Q: The target is a NmrA-like family protein from the Colletotrichum gloeosporioides species complex.

Target sequence: MNSTSIRKVLVIGASGNVGSSAIKALLEDGFQVTGLTRETSVASLPQGVTHLKSDFSEASLANIFKSQDAVVSTLSSISPAGALASQNSLIDAAIAAGVKVFIPSEYGVDTADPSAPEIIPFLADKIETLNYLKKNQDKISWTAIVSGAMFDWGLAIPGFGGWNVAARTATIYDGGDIPFDATNLDQVGRAISKSLKNPELTRNQHVYVNSFTITQNQVSSPRESYRRQV

Starting minibinder: MSLEDQLFALLREYFDKVFAGEDPAAIEAVLAKIKAVKKEIDKVPNWYLPDDDSEDAERREEVRRGDLEMGGRNPPPFFVV

Predicted starting complex, target first:
Amino acid sequence: MNSTSIRKVLVIGASGNVGSSAIKALLEDGFQVTGLTRETSVASLPQGVTHLKSDFSEASLANIFKSQDAVVSTLSSISPAGALASQNSLIDAAIAAGVKVFIPSEYGVDTADPSAPEIIPFLADKIETLNYLKKNQDKISWTAIVSGAMFDWGLAIPGFGGWNVAARTATIYDGGDIPFDATNLDQVGRAISKSLKNPELTRNQHVYVNSFTITQNQVSSPRESYRRQV
Amino acid sequence: MSLEDQLFALLREYFDKVFAGEDPAAIEAVLAKIKAVKKEIDKVPNWYLPDDDSEDAERREEVRRGDLEMGGRNPPPFFVV
């Protein structure tokens, strides 16, 4: 069996939180990195990264994906770039271009759990994407990164961990002792890069990563006036 | 005191200050300390594959279930990007 060697990596969503962390780790590991942003993006990418822009049309993606060994999607489903192209259309373009490895935009909960879409209906699109990759894994390999809560990004978002700054409340679920993973963006970027360094080990699998495990009670204010039990 | 204990104490301080509406400079000072501790924690990679049969496997499955339970209680951006 021939070993797959990954050298040229395209990062979609290159200016986003996960995308920038992926690029940092990929450059540190010696990959040749291309970063892809929307045509309307005003972002700058780091020195050493080839920066391309796209309207995410089929023709544009075909040109951009040419000669890439791996494609890493970091598109958020709520971002403007995520609205321009489905993950399945990105996978089709990657297959047509001869890309060897596709890393879908996961970076959250464990989509290998069959109850995931019932618990979090918003995951249906990610699970459809994963099923599409599995259907096509004879044509392209995949690796899905399960990282739990992205701590750096999540800390800035109202509702992360149950807290609400405007209402000055922390909503505590089921007594506040449910353990969950919190993962720094740099750890997610390193997991992406190390997966591409070891494609024979990680092909067609989920890879699990965290920085630390927390509960609400460990990190929320104990002040009674702020707490709301649910 | 472990790095995680330091982080948890800083996070509690952060939320106390934010909820109290304290001075932005004081909040930023706590965030800077949080950032420093996060860098130290991340020096040790914690990655595994589905076939991991280490003594931590049962705890890891419990935490993955917890991710789903917490994600089902929050708006879509919490555990879904």

A: All structures and outcomes here are computed, with each effect judged by comparing predicted interfaces rather than by measurement.

Q: What do L7I, L11M and Y14F do together? In the binder's first helix, Leu7 rests on the target's Phe212, Leu11 on its Phe151 and Val219, and Tyr14 grazes its Leu155.

A: The modelled interaction is essentially unchanged, so the parent sequence stays. Ile7 and Met11 keep the same partners, and Phe14 meets the target's Leu155 and Val165. This greasy surface seems to tolerate conservative swaps.

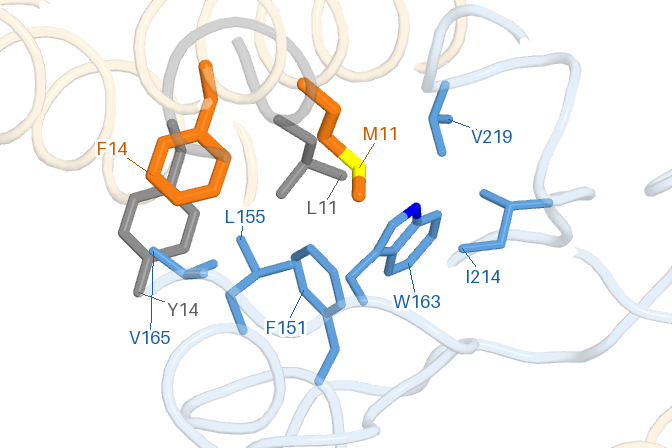
L11M and Y14F near the target's Phe151, Leu155, Val165 and Val219, with old side chains gray, new ones orange and target residues blue. Each close-up shows one of several predicted models, with close polar atoms joined by dashes; the text goes by what most predictions agree on, which may be fewer bonds.

Q: What about V63A? The binder's Val63, in the third helix, lies against the target's Pro179, Phe180, Asp181 and Thr213.

A: This mutant is expected to be a stronger binder and becomes the parent sequence. Ala63 only brushes those residues, so added contact here is not the explanation. Alanine favors helices and may let this one settle more comfortably.

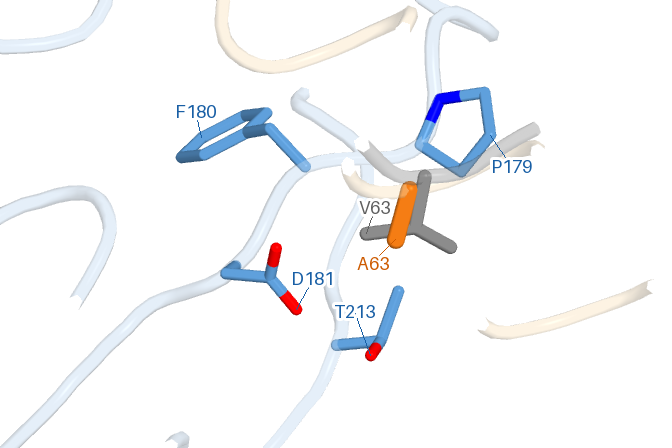
V63A beside the target's Pro179, Phe180, Asp181 and Thr213.

Q: And P45L? Pro45, in a binder loop, hardly reaches the target's Gln187.

A: It comes out behind in the prediction. Leu45 packs against the target's Arg190, Ala191 and Lys194, but the binder's Asp42 loses its salt bridge and backbone hydrogen bond to Arg190. That loss, or a floppier loop, may outweigh the packing.

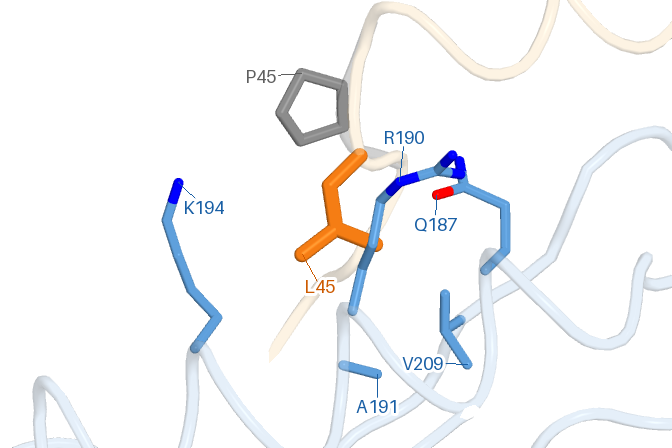
P45L beside the target's Gln187, Arg190, Ala191 and Lys194.

Q: How do F15L, Y48G and G71A fare? The binder's Phe15 touches the target's Leu155, Trp163, Val219 and Ser220. Its loop residue Tyr48 leans on the target's Tyr208 and pairs with that backbone, while Gly71 skims the target's Ile120.

A: They give a predicted loss. Leu15 retains only Trp163 and Val219, Gly48 keeps just the backbone bond, and Ala71 packs against Ile120. Removing two aromatic rings plausibly costs more than a methyl group adds, though the effects cannot be separated.

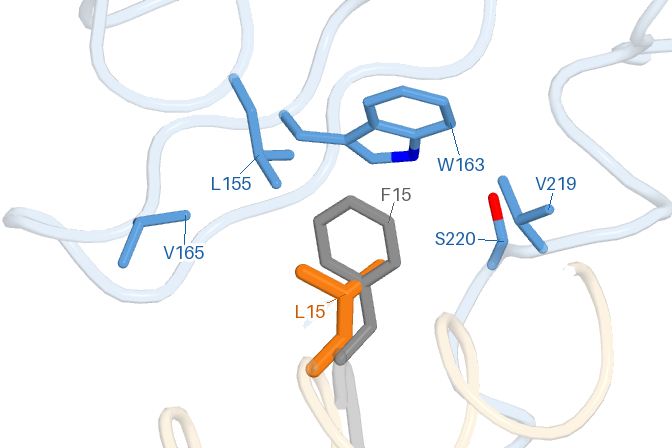
F15L among the target's Leu155, Trp163, Val219 and Ser220.

Q: What happens with R12M, K38I and L68I? The binder's Arg12 hydrogen-bonds to the target's backbone at Gln218 and Val219. Lys38, in the second helix, contacts the target's Asn184 and Phe212, and Leu68, in the third, its Val109, Asp113, Ala116 and Ile119.

A: The modelled interaction gets much weaker. Met12 loses the hydrogen bonds, Ile38 touches the target's Phe151 and Asn184, and Ile68 has no stable partner. Isoleucine's branch near the backbone may fit poorly at 68, but any of the three could be responsible.

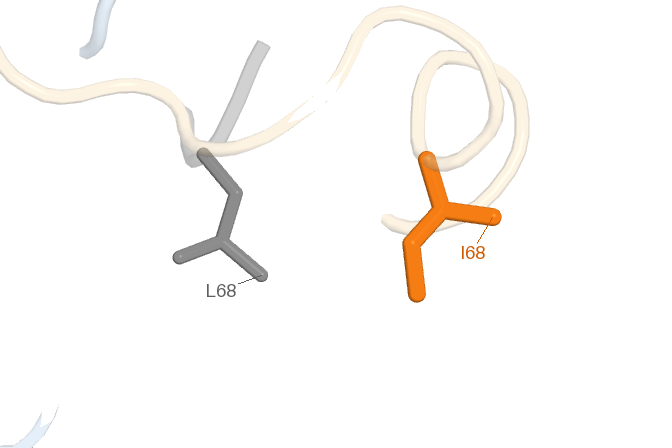
L68I with the old binder laid onto the new pose, where no target residue is near enough to draw.

Q: What of F15Y, I41E and N74M? The binder's Phe15 sits by the target's Leu155, Trp163, Val219 and Ser220, Ile41 grazes its Ser211 and Phe212, and Asn74 hydrogen-bonds to its backbone at Gly161 and Gly162.

A: A weaker binder is expected. Tyr15 keeps only Trp163, Glu41 makes no lasting contact, and Met74 trades the hydrogen bonds for packing on the target's Phe160 and Gly161. Each substitution gives something up, so none can be singled out.

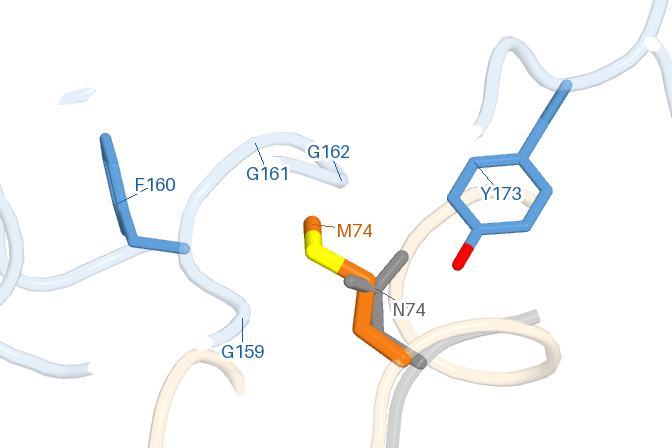
N74M beside the target's Phe160, Gly161 and Gly162.

Q: What does Y48R do? The binder's Tyr48 meets the target's Tyr208 through both ring and backbone.

A: It falls far behind in the prediction. Arg48 preserves the backbone bond but not the packing, suggesting that backbone pairing alone is not enough.

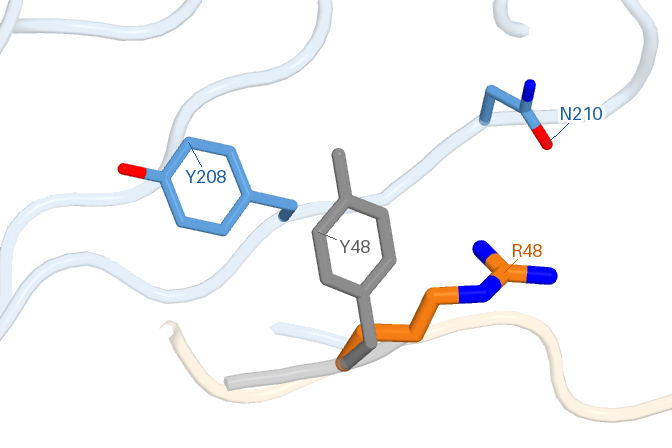
Y48R near the target's Tyr208 and Asn210.

Q: And Y48F, which removes only the hydroxyl from that ring against the target's Tyr208?

A: This is also a large predicted loss, although Phe48 keeps both packing and backbone bond. The contacts do not explain it. Tyrosine itself seems preferred, and lost packing cannot be the whole story at this position.

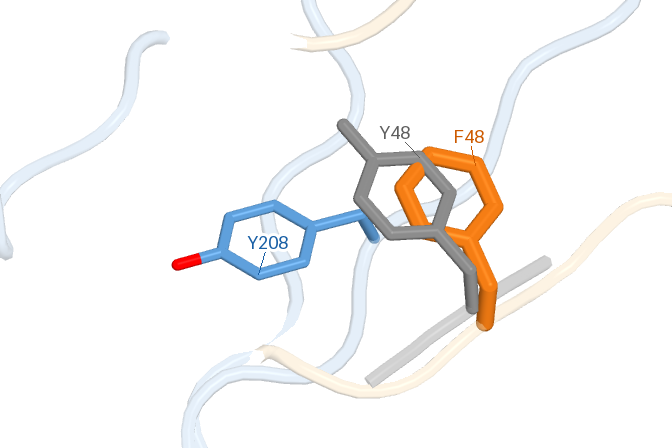
Y48F beside the target's Tyr208.

Q: How about F19R, R64E and N74D? The binder's Phe19, ending the first helix, touches the target's Arg168, Thr169, Ala170, Pro222 and Tyr226. Arg64 forms a salt bridge with the target's Asp110, and Asn74 bonds to its backbone at Gly161 and Gly162.

A: The mutant is expected to be a far weaker binder, and it has no reliable placement on the target, so new contacts are unknown. Losing the ring, facing Asp110 with a like charge and removing a hydrogen-bond donor could all contribute.

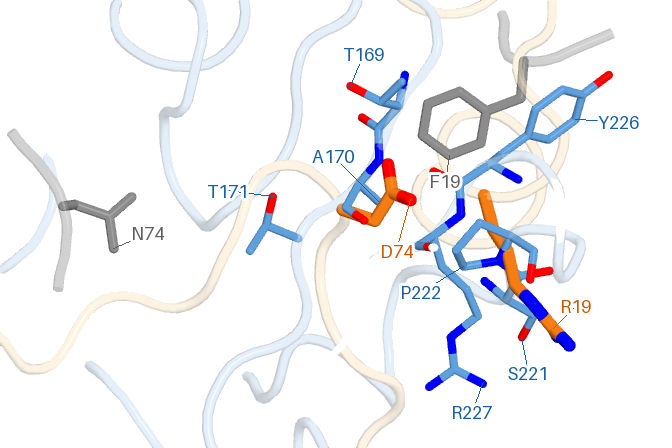
F19R and N74D laid onto the earlier design's pose, with the target's Thr169, Ala170, Pro222 and Tyr226.

Q: What about L11G? The binder's Leu11 nestles against the target's Phe151 and Val219.

A: The modelled interaction gets much weaker, and the complex cannot be placed with confidence. Glycine probably empties a hydrophobic site and loosens the helix, whereas methionine, tolerated in the first mutant, still fills the space.

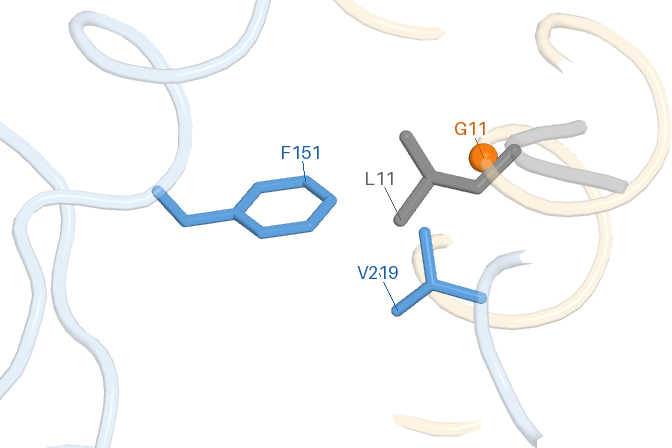
L11G beside the target's Phe151 and Val219.

Q: What follows from F19E? The binder's Phe19 covers the target's Arg168, Thr169, Ala170, Pro222 and Tyr226.

A: A large predicted loss. Glu19 keeps a backbone hydrogen bond to Arg168 and gains a salt bridge with the target's Arg223, but the packing disappears. A charge pair apparently cannot replace a broad nonpolar face here.

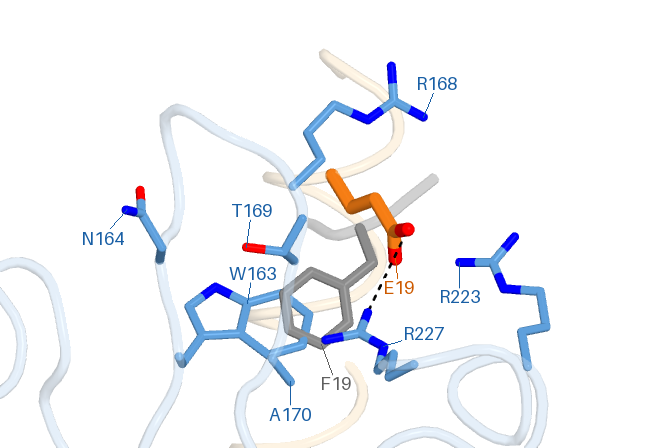
F19E near the target's Trp163, Arg168, Ala170 and Arg223.

Q: And V80A? In the binder's tail, Val80 contacts the target's Phe122, Leu123 and Lys126.

A: It comes out level in the prediction, and the parent sequence is kept. Ala80 gives up that packing and makes a backbone hydrogen bond to Lys126. Either the bond compensates or the valine contributes little.

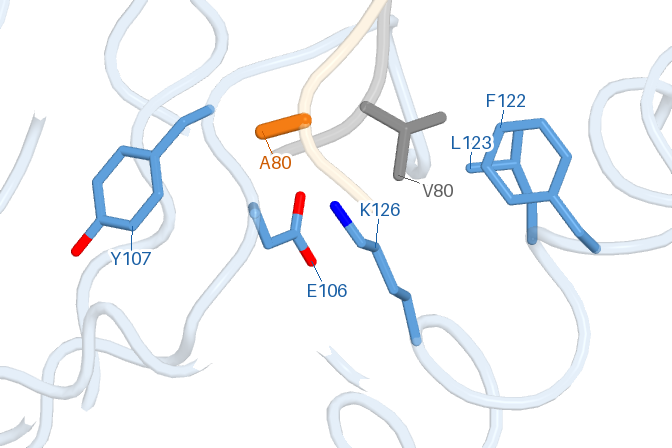
V80A beside the target's Phe122, Leu123 and Lys126.

Q: What does L68Q do? The binder's Leu68 lies against the target's Val109, Asp113, Ala116 and Ile119.

A: The prediction puts it far behind. Gln68 hydrogen-bonds to Asp113 and still touches Val109 and Ala116, but loses Ile119. A polar amide probably suits this largely nonpolar patch poorly. Since isoleucine made no stable contact here, shape may matter too.

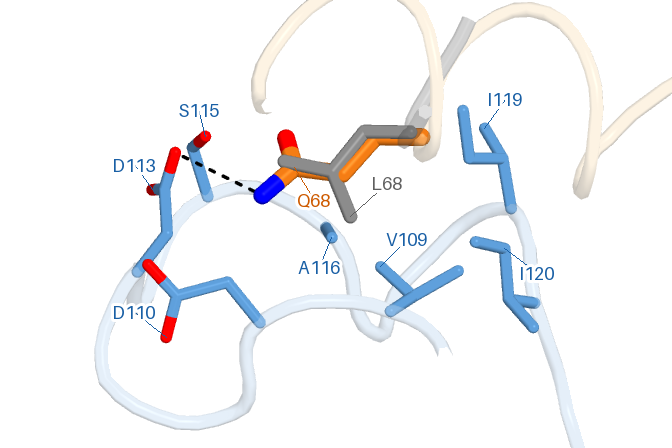
L68Q among the target's Val109, Asp113, Ala116 and Ile119.

Q: How does F19W fare, replacing the binder's ring against the target's Arg168, Thr169, Ala170, Pro222 and Tyr226?

A: Predicted binding is about the same, so it is not carried forward. Trp19 keeps all those partners except Pro222 and adds the target's Trp163. Set beside the glutamate result, this suggests that the site wants an aromatic ring, with no benefit from a bigger one.

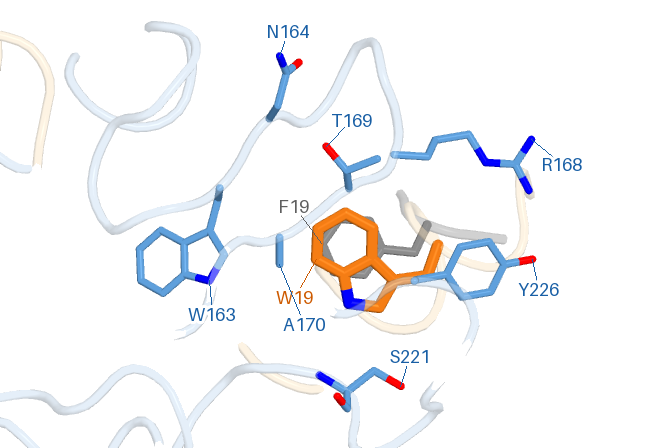
F19W among the target's Trp163, Arg168, Thr169, Ala170 and Tyr226.

Q: What about K38F, P45L and D67N? The binder's Lys38 touches the target's Asn184 and Phe212, and Pro45 grazes its Gln187. Asp67 contacts the target's Val109 and bonds to the backbone of its Asp181, close to that residue's negative charge.

A: The modelled interaction gets stronger, and all three enter the parent sequence. Phe38 packs against the target's Phe151, Asp152, Asn184 and Phe212, and Leu45 against its Arg190, Ala191 and Lys194. Asn67 keeps the hydrogen bond without the like charge and touches the target's Phe180. Aromatic packing and relieved repulsion are plausible causes, but neither is isolated. P45L alone was a predicted loss, so it may depend on the others or simply be outweighed.

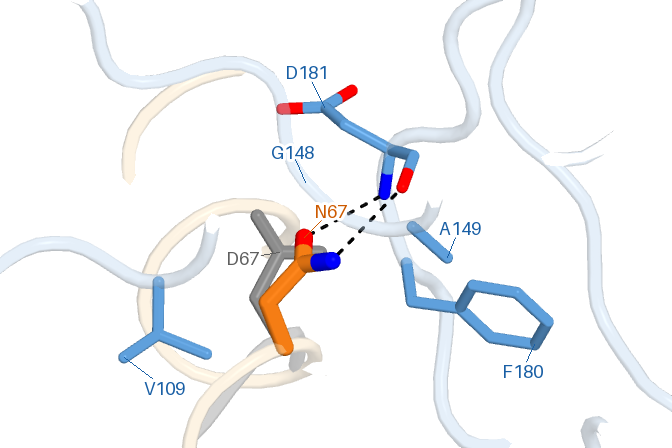
D67N beside the target's Val109, Phe180 and Asp181.

Q: Which design is best overall?

A: The one carrying K38F, P45L, V63A and D67N. It has a confidently modelled interface and is expected to be a much stronger binder than the starting design.

Final sequence: MSLEDQLFALLREYFDKVFAGEDPAAIEAVLAKIKAVFKEIDKVLNWYLPDDDSEDAERREEARRGNLEMGGRNPPPFFVV

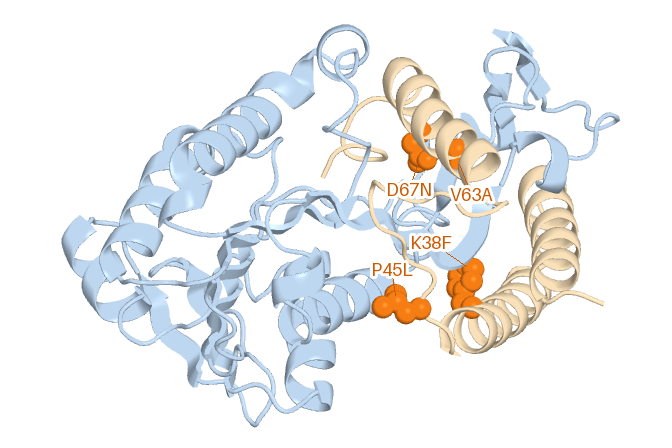
The final complex, with the target pale blue, the binder pale orange and side chains that differ from the start as orange spheres.

Q: What does this target want from a binder?

A: The predictions favor a sizeable hydrophobic side chain at binder position 11 against the target's Phe151 and Val219, an aromatic ring at 19 against its Ala170 and Tyr226, tyrosine at 48 beside its Tyr208, and leucine at 68 against its Val109 and Ala116. Alanine is preferred to valine at 63, while 80 accepts either.

On evidence from combined substitutions only, they also favor phenylalanine at 15 and 38, neutral asparagine at 67 near the target's Asp181, and keeping the binder's Arg12, Arg64 and Asn74 for their polar bonds.

They disfavor glycine at 11, glutamate at 19, arginine or even phenylalanine at 48, glutamine at 68, and leucine at 45 on its own. At 19 and 68, a new salt bridge or hydrogen bond does not appear to repay the loss of a well-fitted nonpolar side chain.